Researcher: The target is a transcription factor zinc-finger domain-containing protein from Halarchaeum: MRATTVECPRCEATHEFFLQDEERHLRQCPDCDGWFVFAETRTGVERTALDDPATCPVADCEERVDADDLPAHIVATHDGALD

The starting antibody Fv is: VH: DVQLQESGPSLVKPSQTLSLTCSVTGDSVEDEEWSWIRKFPGNRLEYMGYVDPSGKASYNPSLKSRISITRDTSKNQYYLDLNSVTTEDTATYYCANLGGDYWGQGTLVTVSA VL: DIVLTQSPATLSVTPGNSVSLSCRASQSVNNYLHWYQQKSHESPRLLIKYASERASGIPSRFRGRGRGTRFRLSINSVETEDFGMYFCQQVDIMPPTFGGGTKLEIK

The two are predicted to dock like this:
Amino acid sequence: MRATTVECPRCEATHEFFLQDEERHLRQCPDCDGWFVFAETRTGVERTALDDPATCPVADCEERVDADDLPAHIVATHDGALD
Amino acid sequence: DVQLQESGPSLVKPSQTLSLTCSVTGDSVEDEEWSWIRKFPGNRLEYMGYVDPSGKASYNPSLKSRISITRDTSKNQYYLDLNSVTTEDTATYYCANLGGDYWGQGTLVTVSA
Amino acid sequence: DIVLTQSPATLSVTPGNSVSLSCRASQSVNNYLHWYQQKSHESPRLLIKYASERASGIPSRFRGRGRGTRFRLSINSVETEDFGMYFCQQVDIMPPTFGGGTKLEIK
């Protein structure tokens, strides 16, 4: 488990998030409740505000993802199944 | 086989510094994030902070002005210093890795005049 | 800080029956939620990591589920060694806060 410090792209509050071995991280800012995605790069952290994350429709998952990533999430996490 | 053991005083007076040692065996203190956690009377757990493989520490903001977590790689130990204690710092103190897989047995520290 | 609210505070059960413990987070922590057991005079024992992954050596009667703000720990066919305290911990954001615990006791 590792951590990185990220500035919220909306309210500029700084937070330390703990990470698994994923390339993109969808998180909610505890100060403004805004959603954003960030990714570590060799030189720092890229971050993008996300206005309306999608919720996975598979029962008992309810993961919030960028809408463009939802098909990949379902394939990778649920083996293509919607139940 | 990773094992952690806390050591230090069981009684500290108010305004003093609480100093504890965690001895690590079966793993290198340079290879993981190593934490301090405390449990107050009444079963409330509080995460205090960690030291990472580079020797950099990160702290619970509620303790940031009073806490220091350091390590000694030659002894394979890491340490907690908590300054200016009050009776509200009476708790059982645990060392643990950040992932939560390994915990020491805990040491009760009482802060009393 | 992210607040974790565990319910019920106390749960009385006869061995052999099944139970479900609740943990609610004040905001999304994704799947960054661990469950611990702590028996009297013992250290916490990691049961479930990342909402649903059993830690090494944990019996299959322990099952975690949930994502976002709502999480549950299920114990199928409770055994006498299962009585004690259960805590959730969020590991999304510093500080990794703990819930207030659920005491599992014999009925």

All structures and outcomes here are predictions, with no measurements behind them.

Round 1 makes H:E33Y and L:D92S (H: and L: mark the antibody chains, target residues have no prefix, and numbering is sequential along each chain). H:E33 grazes M1 and R2, while L:D92 salt-bridges R27 and bonds to F18's backbone. Is this variant predicted to bind worse than the start?

Modeller: No, better, and it becomes the template, the design we build on. H:Y33 packs against R2 and A3 and hydrogen-bonds to A3's backbone. L:S92 keeps the F18 bond and hydrogen-bonds to R27. Either replacement could be responsible.

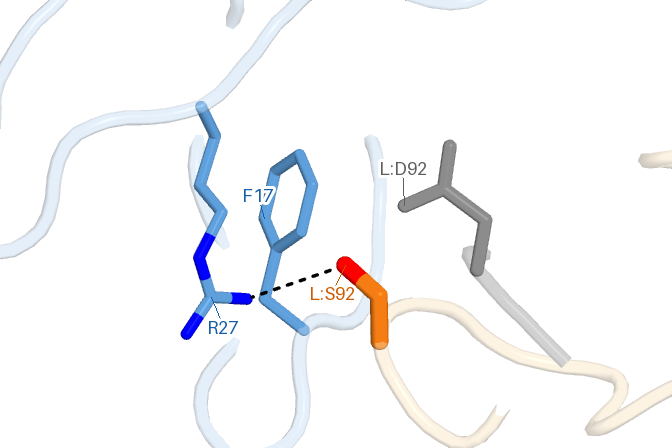
L:D92S beside F17 and R27, with the old side chain gray, the new one orange and target residues blue. These views use one predicted model apiece and draw its polar contacts as dashes; a bond that most other predictions lack is treated as absent in the text.

Researcher: Round 2 tries H:S58N, L:S92T and L:I93V. The serines bond to E16 and R27 respectively, and L:I93 touches H15, F17 and P30. How does it compare?

Modeller: It probably matches the template, which stays. L:T92 preserves the R27 bonds. H:N58 loses the E16 bond and L:V93 loses H15, so those contacts seem dispensable.

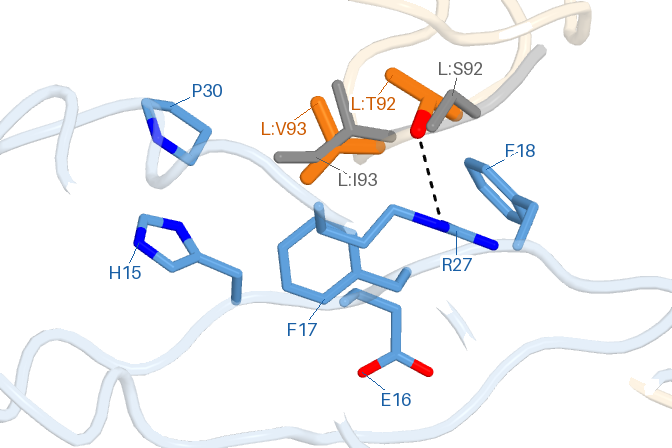
L:I93V and L:S92T near H15, F17, R27 and P30.

Researcher: Round 3 pairs L:S92V with L:M94Y. L:S92 bonds to R27, and L:M94 lies against E16 and F18. Is affinity expected to increase?

Modeller: No, a decrease is expected. L:Y94 keeps methionine's contacts, but L:V92 only rests against R27. Losing the hydroxyl may be the cost, though tyrosine's bulk could contribute.

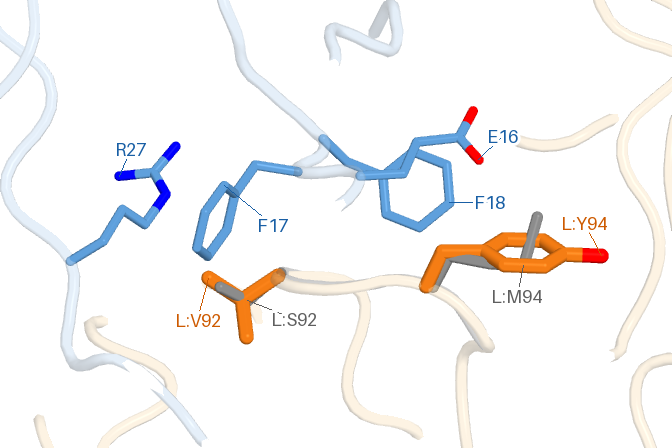
L:S92V and L:M94Y near E16, F18 and R27.

Researcher: Round 4 combines H:L98Y, L:Y50I and L:M94S. H:L98 touches M1 and F18, L:Y50 touches M1 and Q20, and L:M94 touches E16 and F18. What happens to the complex?

Modeller: It is predicted to weaken. H:Y98 keeps both partners, but L:I50 loses M1 and L:S94 loses F18. Thinner hydrophobic packing is a plausible cause.

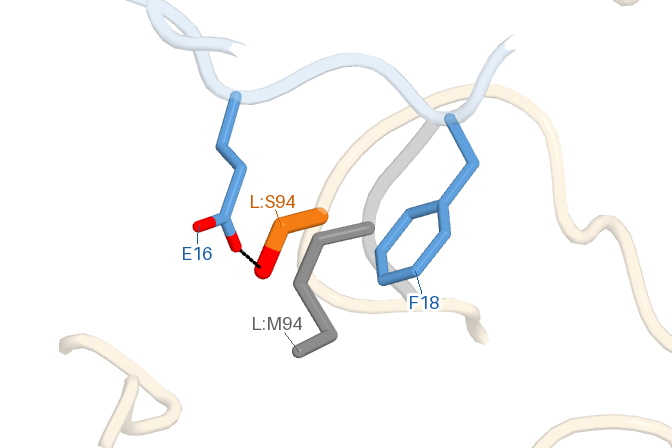
L:M94S beside E16 and F18.

Researcher: Round 5 is L:N30Q, replacing an asparagine bonded to L26's backbone. Is predicted binding worse?

Modeller: No, it is comparable. Glutamine packs against L26 instead, perhaps an even trade.

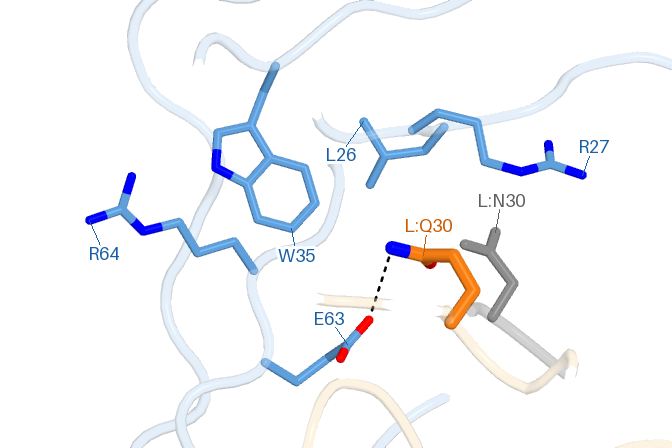
L:N30Q near L26, R27 and W35.

Researcher: Round 6 changes that same asparagine with L:N30G and adds H:S54D, where serine has no lasting contact. How does it fare?

Modeller: It probably equals the template. Neither new residue holds the target, suggesting the L26 bond matters little.

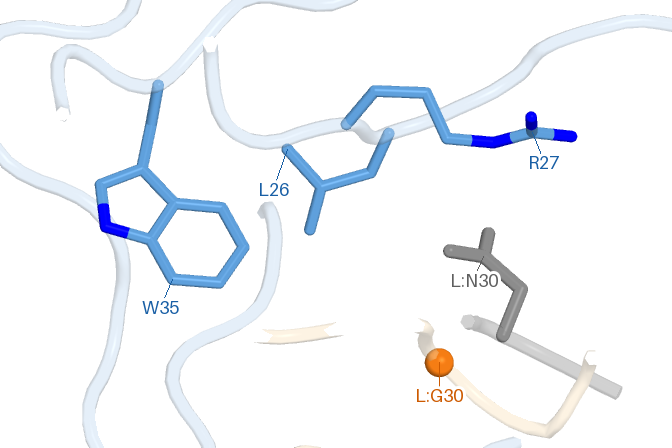
L:N30G near L26, R27 and W35.

Researcher: Round 7 brings H:Y50F and L:S28N. H:Y50 bonds to E16 and touches F18, while L:S28 contacts Q28 and W35. Should affinity rise?

Modeller: No change is expected. H:F50 packs against A3, E16 and F18, and L:N28 retains W35 and its backbone bond to Q28. The tyrosine hydroxyl appears optional.

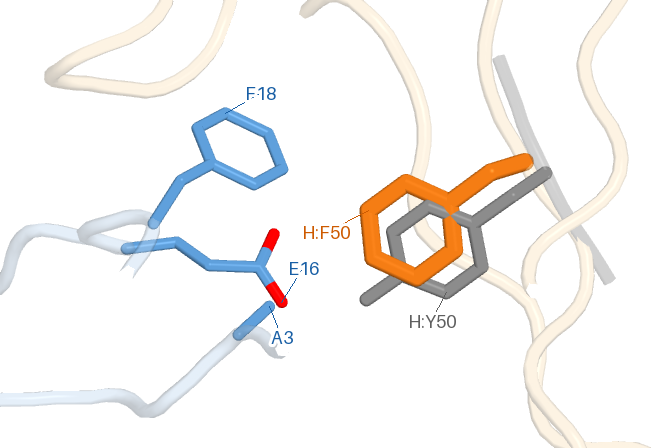
H:Y50F beside A3, E16 and F18.

Researcher: Round 8 makes L:Q27N, L:N30I and L:I93V. L:Q27 contacts P30 and D33, L:N30 bonds to L26, and L:I93 touches H15, F17 and P30. What does this do to the complex?

Modeller: It strengthens it in the prediction, giving a new template. L:N27 touches Q28 and bonds to D33 and C29's backbone, L:I30 packs against L26 and W35, and L:V93 keeps F17 and P30. Isoleucine plausibly suits that hydrophobic patch, but its effect is not isolated.

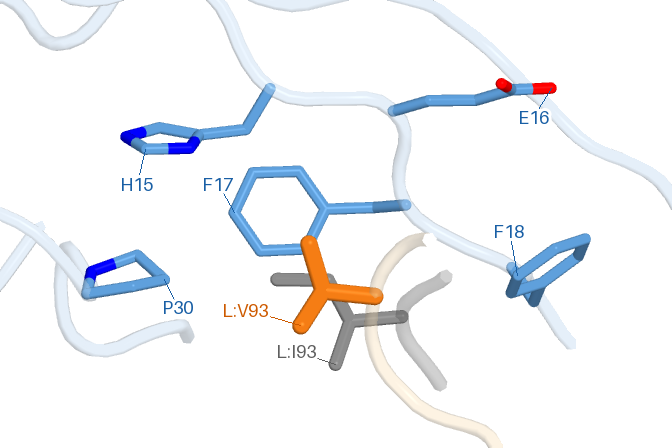
L:I93V near H15, F17 and P30.

Researcher: Round 9 tries H:S58H and L:V91M. The serine bonds to E16 and the valine touches M1. Is modelled binding worse?

Modeller: No, it is similar. Histidine keeps the E16 bond, and methionine also reaches F18, with no evident net benefit.

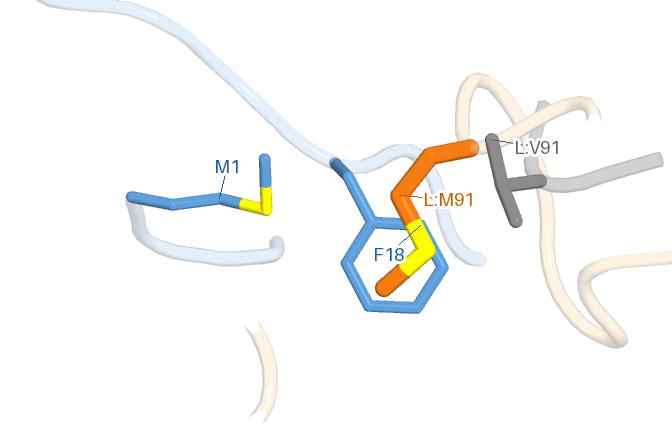
L:V91M beside M1 and F18.

Researcher: Round 10 puts L:S92F at the R27 hydrogen bond and L:M94V at the E16 and F18 contact. How does it compare?

Modeller: It probably falls far below the template. L:V94 keeps its partners, while L:F92 presses against F17 and R27 without bonding to the arginine. As in round 3, a larger, nonpolar residue may suit this spot poorly, though both positions change.

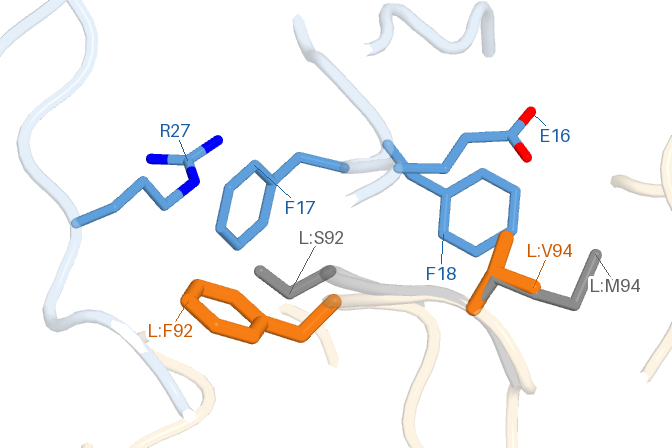
L:S92F and L:M94V near E16, F17, F18 and R27.

Researcher: Round 11 is L:Y32K. The tyrosine lies against L19, Q20 and R27, hydrogen-bonding to the latter two. Is higher affinity expected?

Modeller: Yes, and this becomes the template. Lysine bonds to Q20 and salt-bridges E22, which apparently outweighs the lost ring packing and the nearby positive charge of R27.

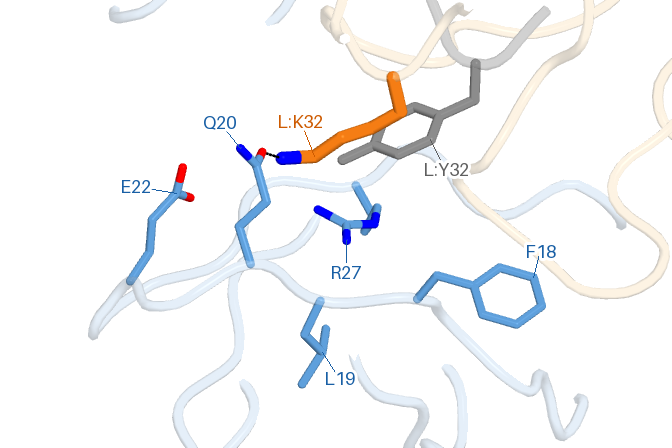
L:Y32K among L19, Q20, E22 and R27.

Researcher: Round 12 combines H:Y50R, H:L98Y and L:I30Q. H:Y50 contacts A3, E16 and F18, H:L98 touches M1 and F18, and L:I30 touches L26 and W35. What happens to binding strength?

Modeller: It is predicted to drop. H:R50 trades E16 for M1's backbone, H:Y98 keeps its partners, and L:Q30 turns to R27. Leaving the hydrophobic patch may hurt, as may the accompanying loss of L:K32's salt bridge.

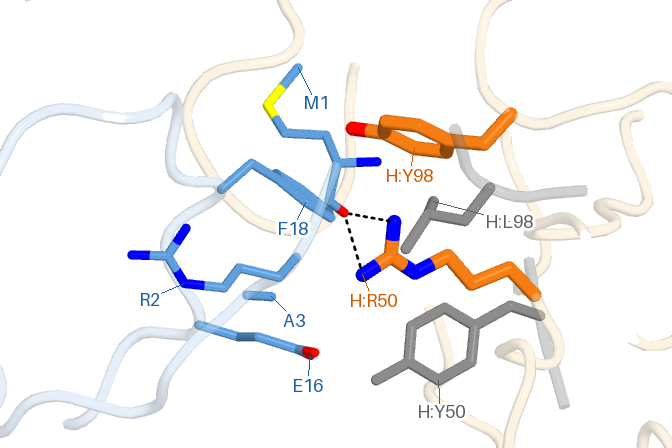
H:Y50R and H:L98Y near M1, A3, E16 and F18.

Researcher: Round 13 makes L:V93L and L:M94L. The valine touches F17 and P30, the methionine E16 and F18. Is predicted binding worse?

Modeller: No, the two are comparable. The leucines preserve those contacts and L:L93 adds H15, so similar aliphatic side chains seem acceptable.

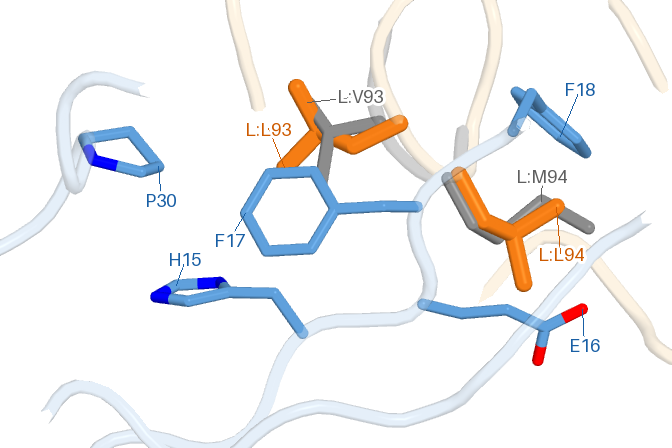
L:V93L and L:M94L near H15, E16, F17, F18 and P30.

Researcher: Round 14 tries H:Y33V and L:M94I. The tyrosine contacts R2 and A3, the methionine again E16 and F18. How does it measure up?

Modeller: It probably matches the template. L:I94 keeps both partners, while H:V33 merely brushes M1. This hints that round 1 owes more to L:D92S than to the tyrosine.

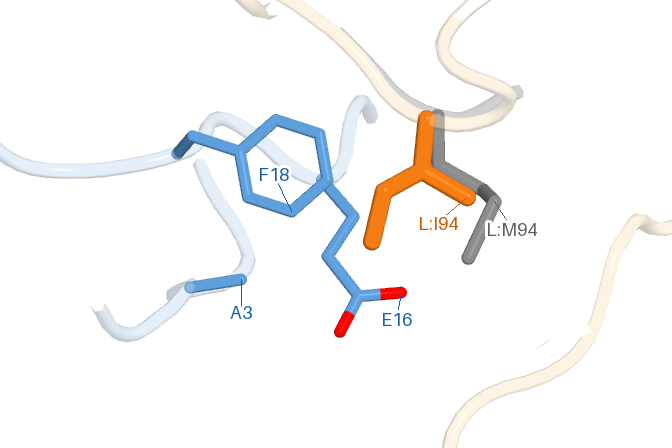
L:M94I near A3, E16 and F18.

Researcher: Round 15 brings H:Y50D, H:S58T and L:Y50F. Both heavy-chain residues bond to E16, H:Y50 also touches A3 and F18, and L:Y50 touches M1 and Q20. Should affinity increase?

Modeller: No, a large decrease is expected. H:D50 loses steady contact, H:T58 hardly reaches E16, and L:F50 keeps only Q20. Placing an acid near E16 while removing packing is a likely cause.

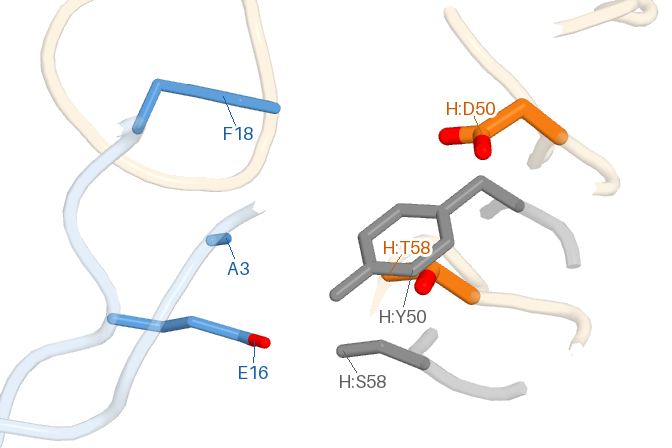
H:Y50D and H:S58T near A3, E16 and F18.

Researcher: Round 16 is H:Y50R alone, replacing that ring against A3, E16 and F18. What does it do to the complex?

Modeller: Nothing notable is predicted. Arginine salt-bridges E16, perhaps offsetting the lost packing. Round 12's decline therefore probably involves its other replacements.

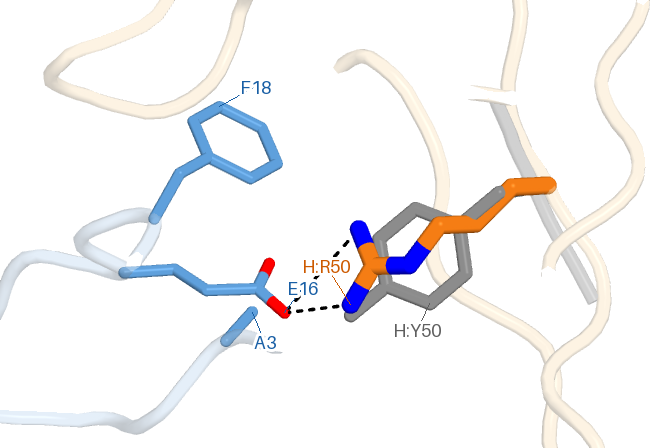
H:Y50R beside A3, E16 and F18.

Researcher: Round 17 pairs H:L98R with L:S92D. The leucine touches M1 and F18, and the serine bonds to R27. Is predicted binding worse?

Modeller: Yes, far worse. H:R98 bonds to M1's backbone and lies against F18, L:D92 restores the R27 salt bridge, and H:Y33 loses R2 and A3. A charge at a hydrophobic contact may be costly, as may undoing L:D92S.

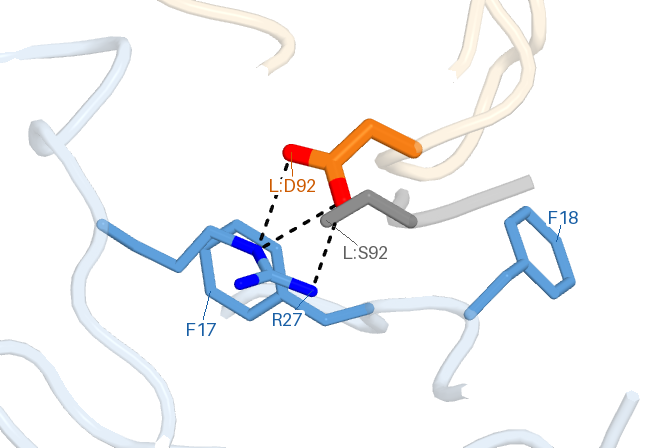
L:S92D near F17, F18 and R27.

Researcher: Which design is best overall?

Modeller: The round 11 template, predicted to bind far better than the start. It carries H:E33Y, L:Q27N, L:N30I, L:Y32K, L:D92S and L:I93V: VH: DVQLQESGPSLVKPSQTLSLTCSVTGDSVEDEYWSWIRKFPGNRLEYMGYVDPSGKASYNPSLKSRISITRDTSKNQYYLDLNSVTTEDTATYYCANLGGDYWGQGTLVTVSA VL: DIVLTQSPATLSVTPGNSVSLSCRASNSVINKLHWYQQKSHESPRLLIKYASERASGIPSRFRGRGRGTRFRLSINSVETEDFGMYFCQQVSVMPPTFGGGTKLEIK

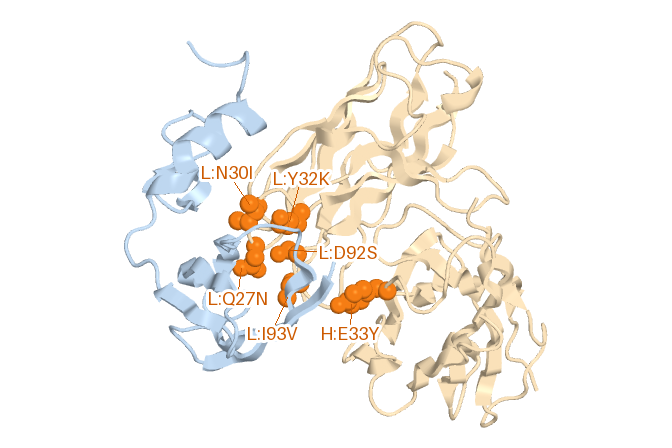
The final complex, with the target pale blue, the binder pale orange and side chains that differ from the start as orange spheres.

Researcher: What does this target want from a binder?

Modeller: The predictions favor a light-chain loop that pairs with the target strand, through backbone bonds from L:S92 to F18 and L:M94 to E16. They favor a small hydroxyl side chain at L:92 facing R27, and aliphatic residues at L:91, L:93, L:94 and H:98 covering M1, F17, F18 and P30.

Lysine at L:32, reaching E22, is the one gain traced to a single replacement. A hydrophobic L:30 against L26 and W35 probably helps, and H:50 accepts an aromatic ring or arginine beside E16. The light-chain framework also meets D69 and A76, though those contacts come and go without tracking the outcomes.

The predictions argue against aspartate at H:50, valine, phenylalanine or aspartate at L:92, tyrosine or arginine at H:98, and isoleucine or phenylalanine at L:50. Each of those warnings rests on combined replacements, so individual blame remains uncertain.